A protein surface that mixes aromatic rings, exposed backbone and charged side chains poses an awkward chemical problem. A binder has to displace water from the oily parts without leaving the polar groups between them short of partners. The copper amine oxidase N-terminal domain-containing protein from Bacillales offered such a site, with tyrosines, phenylalanines and a histidine on its strands and charged residues nearby.

The target sequence: MKKKYWVGIIVAMFLLGNATGAWAGSAWKEVKALFNPSLKVELNGQEIDGVKALQYNGSLYLPAKSVSDYFGLNSKLVFDNKANKLIIGGPMYVHLYDKDTANFFQIVINGNWRPSVMTDNRNLYSNYYMGVDFRLESEKGLSLDEYVKQALKNAFEYVKVNKQTNTKVAGAEAQVIDYETSDTVGKLVFIQKDSSFATLLFFVDRTRYQDKDLKEYDKIISSFNIK

The starting design, an 82-residue minibinder with a long opening loop and three helices: PREFNFEDLEDFDDDDDEGDDSPPVQLTIDELEAIQELMKEAGFSDDSIYKFLNRLIKYLNNEYNRKARRLLEKLAEQIKAA

Structure prediction before any mutation:
């Protein structure tokens, strides 16, 4: 059950991700639909190119991806075969890897957020007013408390600490800091695994946020995972 | 120790997802760990495993779905060739 069997498992997992429209013995039924190659689709006075529509049983049907893209859902379409469910704008896994410790770090974020800074040890995802900056550093010989004190003095000197809590995240020692600045509100989360220090800097525009936006960060923190 | 062959793979300057209806490639942390263990058992060097995982994670995090899929296909091919 060694290399060849595990290759088959990896290939099966990979092919399931590739084969979202190619399956046999499914619950799908064949229907006859009419295709109009000359149909034009206009949204808010702007013509949408390349959209193919079908007419079936008196209704028009548009490709889910085209509609999702136009409404700003960023074409995040996932077909969950096991659940027989189409998910539009679903969650996204974001990863960091610490070469020195061989640890994987993961969070699950809103699939509508877009990356803006992406390096081997930093991923910044946001929409127009809120986001997360996910960072990883390796530093031997520091306690979590020492790391956090240094980070607050050096990288986060503009931060007003409103609350600081010691806790555990994914079984690892962590500190959660509620903070604000002149133009943002958010959380800083510091998590230590061995000599790896993960930082989650959650931010939301002070003038635009709603209470539910801050609750979104609690959901992302609870998704944090380490291997 | 084996080294992963990255030939034939495009680099970061291409946007393979433009106009592409391919489904997203997403891996859980357990699946990433399984890939790492698979590469160790297949005899890949630590440096090669790191370079592969770093490339894969970059593609996943940037939603380069076609590139991520192709990278996984190449891993399967190279493991089978042994």
């Amino acid at each position: 059950m060694k290399k060849k069997y595990w290759v088959g498992i990896i290939v099966a997992m990979f092919l399931l991700g590739n084969a979202t429209g190619a399956w046999a013995g499914s619950a799908w039924k064949e229907v006859k639909a009419l295709f109009n190659p000359s149909l034009k689709v206009e949204l808010n006075g702007q013509e949408i190119d390349g959209v193919k529509a079908l007419q079936y049983n008196g209704s028009l049907y548009l490709p889910a991806k085209s509609v999702s893209d136009y409404f700003g859902l960023n074409s995040k379409l996932v077909f969950d075969n096991k659940a027989n469910k189409l998910i539009i704008g679903g969650p996204m896994y974001v990863h960091l890897y610490d070469k020195d410790t061989a640890n994987f770090f993961q969070i699950v974020i809103n699939g509508n957020w877009r990356p803006s800074v992406m390096t081997d040890n930093r991923n910044l995802y946001s929409n127009y007013y809120m986001g997360v900056d996910f960072r990883l550093e390796s530093e031997k010989g520091l306690s979590l408390d020492e790391y956090v004190k240094q980070a607050l003095k050096n990288a986060f000197e503009y931060v007003k600490v409103n609350k600081q809590t010691n806790t555990k995240v994914a079984g690892a020692e962590a500190q959660v800091i509620d903070y604000e600045t002149s133009d943002t509100v958010g959380k800083l989360v510091f998590i230590q695994k061995d000599s790896s220090f993960a930082t989650l800097l959650f931010f939301v525009d002070r003038t635009r946020y709603q209470d539910k936006d801050l609750k979104e960060y609690d959901k992302i923190i609870s998704s944090f995972n380490i291997k | 120790p084996r080294e992963f062959n990255f030939e034939d793979l495009e680099d970061f300057d291409d946007d393979d997802d433009e106009g592409d209806d391919s489904p997203p490639v997403q891996l859980t942390i357990d699946e990433l760990e399984a890939i790492q263990e698979l590469m160790k058992e297949a005899g890949f060097s630590d440096d090669s495993i790191y370079k592969f995982l770093n490339r894969l994670i970059k593609y996943l995090n940037n939603e380069y779905n076609r590139k991520a899929r192709r990278l996984l296909e190449k891993l399967a091919e190279q493991i089978k060739a042994a």

Every structure and every change in binding described here was computed, and none was measured. A script chose the edits, applying them to the best binder so far, the running best, against which each variant was then compared.

The first variant, Y50F in the binder's second helix, left predicted binding essentially unchanged. Tyrosine had rested against the target's Y97 and K99, and phenylalanine did the same. The two differ only by a hydroxyl, so that group probably contributed little. The starting design remained the running best.

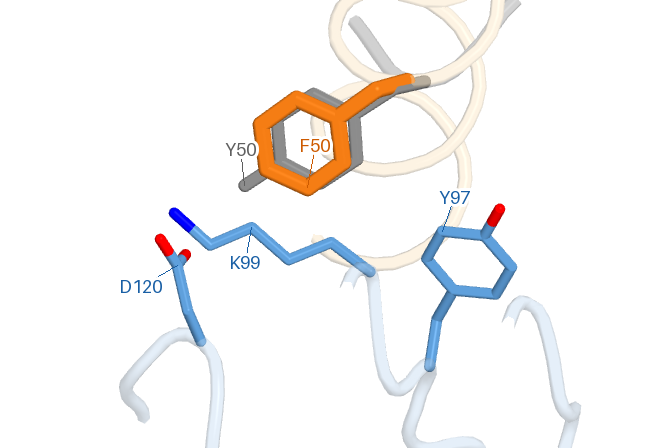
Y50F beside target Y97, K99 and D120, with the old side chain in gray, the new one in orange and target residues in blue. Each close-up shows one of several predicted models, with close polar atoms joined by dashes; the text follows the consensus of the predictions, so the two can differ.

T28L, in the loop just before the first helix, made the modelled interaction much weaker and was dropped. Threonine had lain against the target's Y93, whereas the leucine variant could not be placed reliably. A threonine in such a spot often caps the helix with its hydroxyl, so lost capping or added bulk could have been responsible.

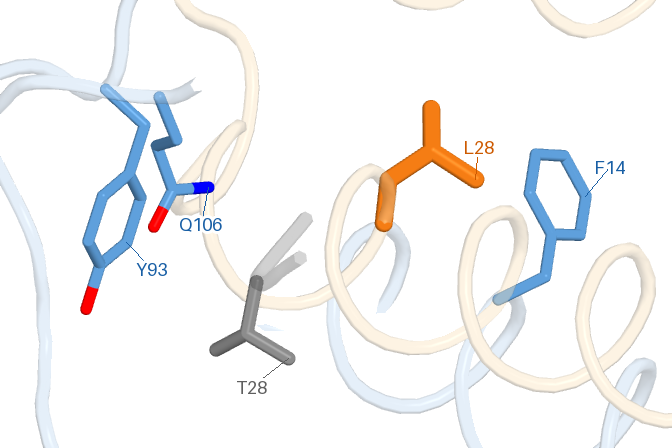
T28L laid onto the earlier design's pose, with target F14, Y93 and Q106.

With E33I, in the first helix, predicted binding stayed about the same, and the edit was not kept. Isoleucine touched the target's F104 and K227, as glutamate had. Elsewhere, binder Q36 lost its hydrogen bond to target Y97, binder L53 lost contact with the same tyrosine, and binder I57 left target F104. Any benefit from a greasier side chain may have been offset by those losses.

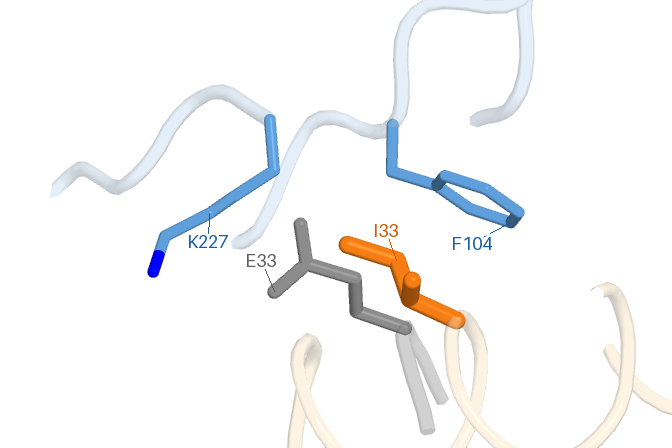
E33I next to target F104 and K227.

Y50D improved predicted binding and became the running best. Aspartate kept the tyrosine's contacts with target Y97 and K99 and added a hydrogen bond to Y97. A carboxylate is a good acceptor for a tyrosine hydroxyl, and the nearby lysine may have favored its charge. Together with Y50F, this suggested that a polar partner was worth more here than a ring. The gain came even though binder N54 lost its hydrogen bond to target D120, and binder P23 and N61 lost contact with target N18 and M118, respectively.

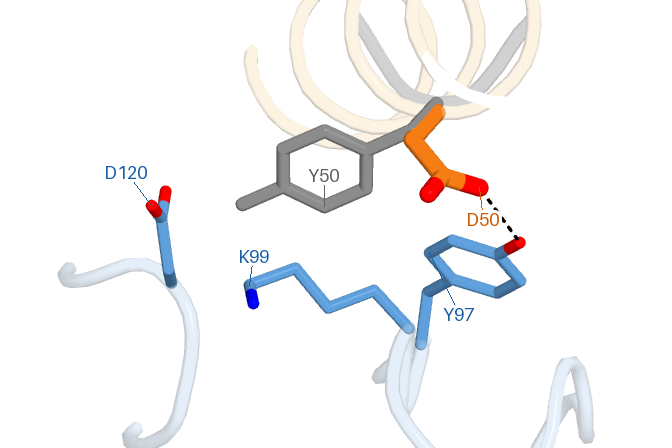
Y50D among target Y97, K99 and D120.

A34E, in the first helix, scored level with the running best and was set aside. Neither alanine nor glutamate had a lasting contact with the target, so the new charge presumably stayed in water. Binder N61 regained its contact with target M118, to no evident effect.

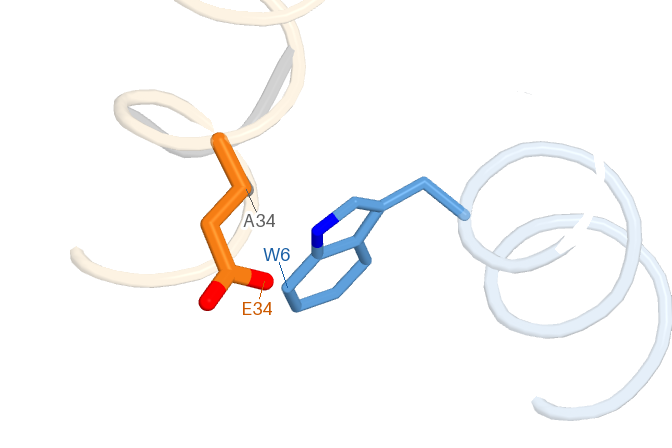
A34E near target W6, with the old binder laid onto the new pose.

N61Y, in the second helix, was far inferior by the score and was discarded. Asparagine had nestled against target H95 and hydrogen bonded to its backbone, while its own backbone bonded to target Y125. With tyrosine there was no dependable pose to inspect. A small amide can reach the backbone of a strand in tight quarters, and a large ring probably could neither fit nor reproduce that bond.

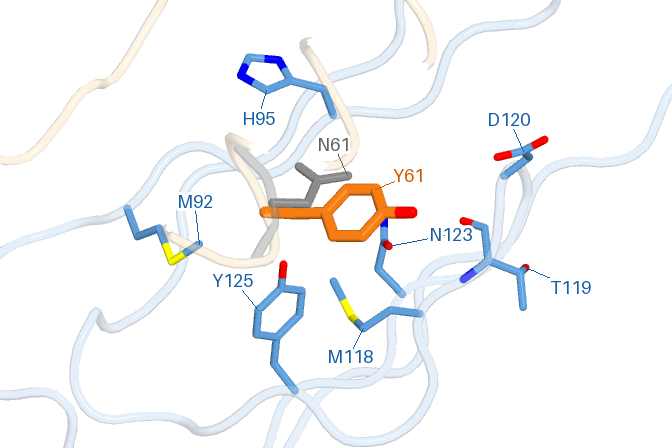
N61Y laid onto the earlier design's pose, with target residues including H95, M118, N123 and Y125.

The modelled interaction held steady with D30S, near the start of the first helix. Aspartate had formed a salt bridge with target K227, which the neutral serine only grazed. Exposed ion pairs often earn little because water solvates both partners well, which may explain the tolerance. The running best kept its aspartate.

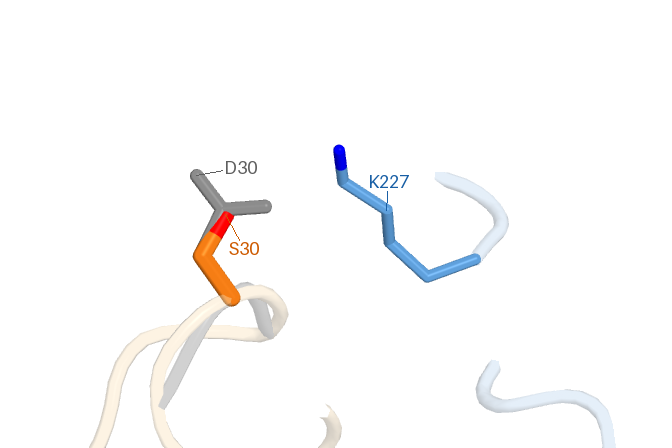
D30S beside target K227, with the old binder laid onto the new pose.

D21E, in the opening loop, made no real difference to predicted binding and was not adopted. Both acids merely brushed target K65, so a longer reach with the same charge secured nothing firmer. The contact between binder N61 and target M118 reappeared here too.

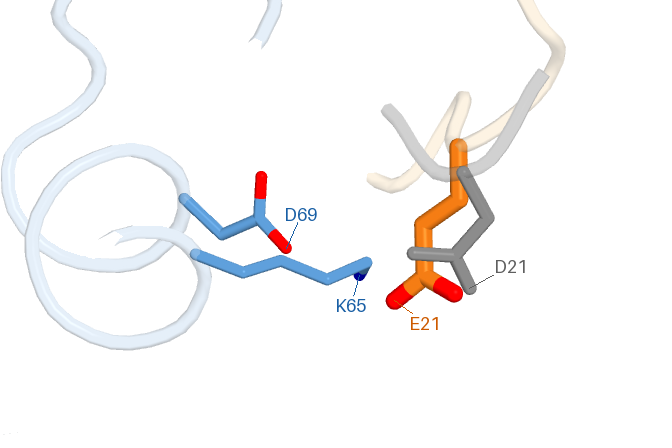
D21E near target K65 and D69, with the old binder laid onto the new pose.

The modelled interaction got stronger with Q36R, in the first helix, and this variant became the running best. Glutamine had by then only leaned on target F104. Arginine kept that contact, reached target A102 and hydrogen bonded to its backbone. Its long chain can lie along a ring while its tip donates to a carbonyl, a plausible source of the gain. The pose also shifted and binder P23 met target A19, so the benefit may not have been entirely local.

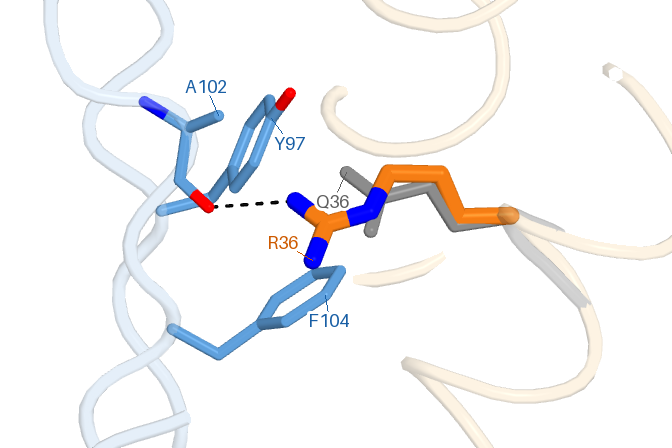
Q36R with target Y97, A102 and F104, the old binder laid onto the new pose.

L32E, one turn earlier in that helix, sharply reduced predicted binding and was rejected. Leucine had sat against target H95 and F104, and the glutamate variant gave no trustworthy arrangement of the two proteins. Pressing a carboxylate against these rings would probably cost it water without offering enough in return.

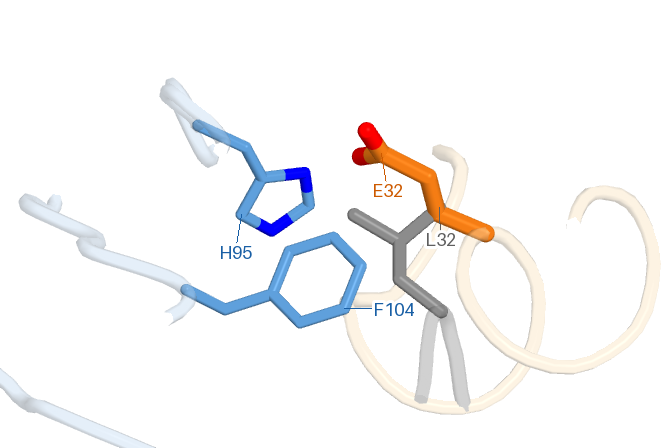
L32E beside target H95 and F104.

Predicted binding was about the same after E41V, further along the first helix. Neither side chain engaged the target consistently, so exchanging charge for a small hydrophobic group had little to act on. Binder P23 lost its contact with target A19, and the edit was not carried forward.

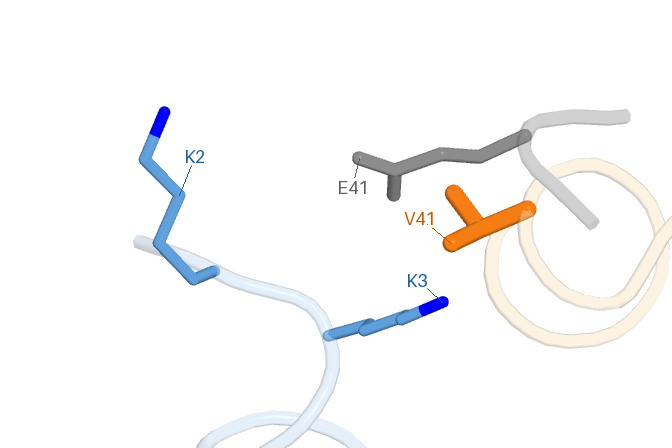
E41V near target K2 and K3.

L32Q made the modelled interaction much weaker and was also discarded. In place of leucine's contacts with target H95 and F104, there was again no reliable pose. Glutamine is neutral, so charge alone could not account for both results at this position. The likelier explanation was that the two rings needed a nonpolar side chain against them.

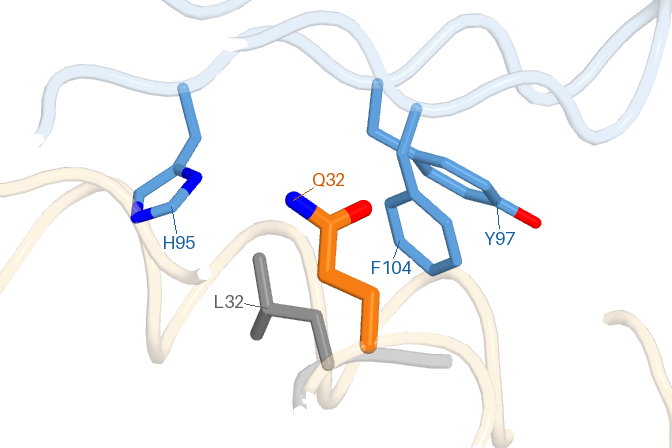
L32Q laid onto the earlier design's pose, with target H95, Y97 and F104.

With L53R, in the second helix, predicted binding fell steeply, and the running best stood. Arginine still touched target Y97 and F104, as leucine had, but binder R36 lost both its contact and its hydrogen bond with target A102, and binder P23 left target A19. New contacts from binder L27 to target Q106 and from binder A34 to target V7 did not compensate. A long, charged side chain in this aromatic patch may have been costly to bury and may have dislodged R36.

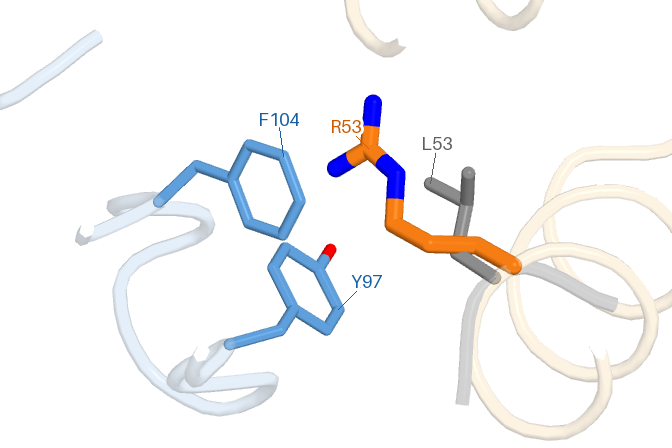
L53R against target Y97 and F104.

D20A, in the opening loop, was neither superior nor inferior by the score and was left behind. Aspartate had been in only faint contact with target K65, and alanine was just as marginal near target N74. The charge at this position appeared to be dispensable.

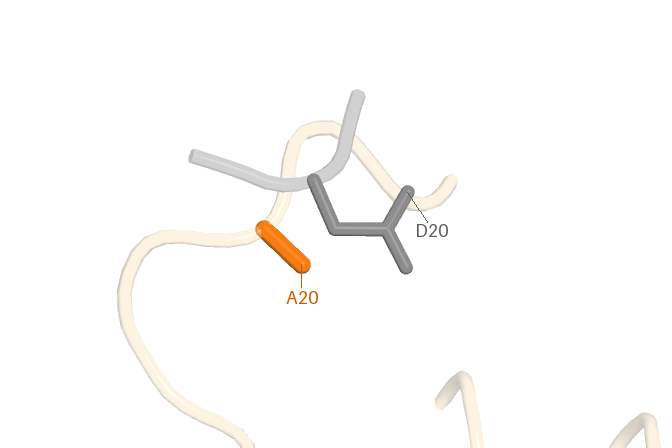
D20A, with no target residue close enough to be drawn.

The next variant combined E33F in the first helix with N54L in the second, and it improved predicted binding, becoming the running best. Binder F33 kept glutamate's contacts with target F104 and K227, now offering a ring to the aromatic residue and to the lysine's chain. Binder N54 had scarcely reached target Y97, whereas leucine settled against both Y97 and D120. The pose shifted, and binder I57 lost contact with target F104. Better nonpolar coverage was a reasonable explanation, but neither edit was tested alone, so neither could be given the credit. The neutral result for E33I had already suggested that hydrophobicity at position 33 was not sufficient by itself.

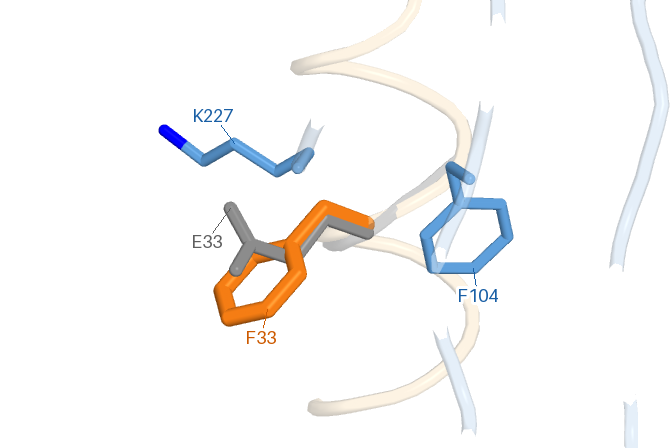
E33F beside target F104 and K227.

R70K, in the third helix, left the modelled interaction about as strong as before and was not retained. The pose moved, but neither side chain held on to the target, and the swap preserved the positive charge.

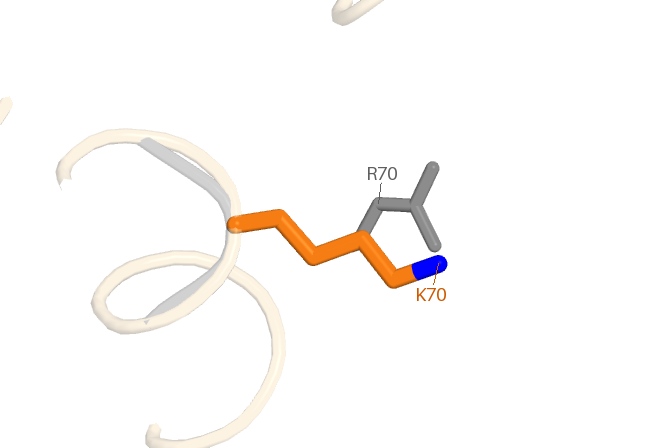
R70K, with the old binder laid onto the new pose and no target residue close enough to be drawn.

Together, K80A and A82G at the binder's C-terminal end produced no clear change in predicted binding. Neither original residue had a persistent target contact. Binder A80 skimmed target V7, and the backbone of binder G82 hydrogen bonded to target K3. Contacts made by a mobile chain end may be too fleeting to count, and the pair was not kept.

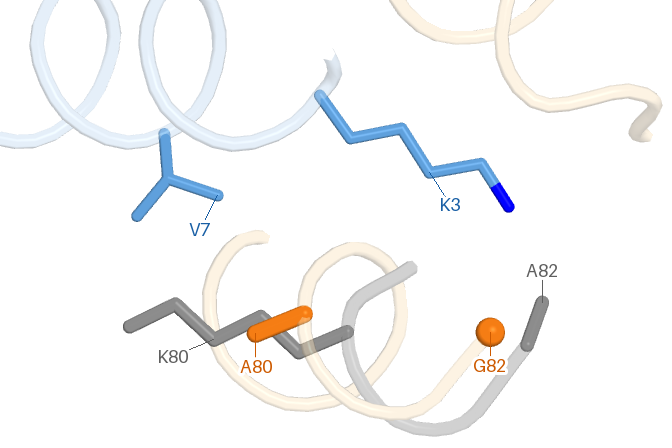
K80A and A82G with target K3 and V7.

A34F, in the first helix, also left predicted binding unchanged, so the running best stayed. Alanine had made no steady contact, while phenylalanine lay against target W6, I9 and M13, and binder D21 came up against target K65. The contacts did not explain why this added hydrophobic surface brought no gain.

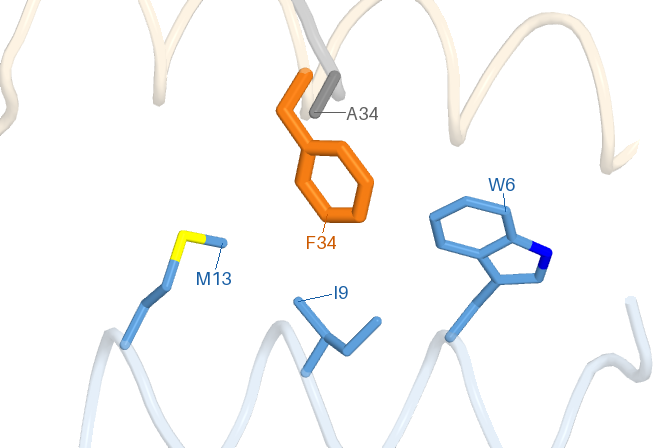
A34F against target W6, I9 and M13.

The overall best design carried Y50D, Q36R, E33F and N54L. It was far superior to the start by the score, and its interface was predicted with confidence.

Its sequence: PREFNFEDLEDFDDDDDEGDDSPPVQLTIDELFAIRELMKEAGFSDDSIDKFLLRLIKYLNNEYNRKARRLLEKLAEQIKAA

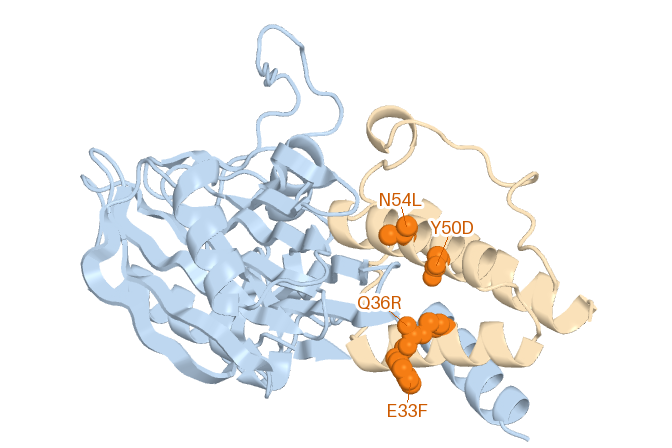
The whole final complex, with the target in pale blue, the binder in pale orange and the side chains that differ from the start as orange spheres.

The predictions favored a binder that covered the target's H95, Y97 and F104 with nonpolar side chains. Leucines at binder positions 32 and 53 appeared central, since polar or charged replacements were heavily penalized. F33 and L54 were favored as a pair, while binder I29 and I57 also contacted the target's strands but were never varied.

Around that core, the models preferred polar groups with a specific partner: aspartate at binder position 50 for target Y97, arginine at 36 for the backbone of target A102, and a compact asparagine at 61 for the backbone of target H95. Threonine at binder position 28, against target Y93, was also worth preserving. Edits to peripheral charges and added contact with the target's N-terminal helix made little predicted difference, although the final model did show salt bridges from binder D21, D30 and E41 to target lysines. The changes to avoid, by these predictions, were polar or charged side chains in place of the core leucines and bulkier replacements for T28 and N61.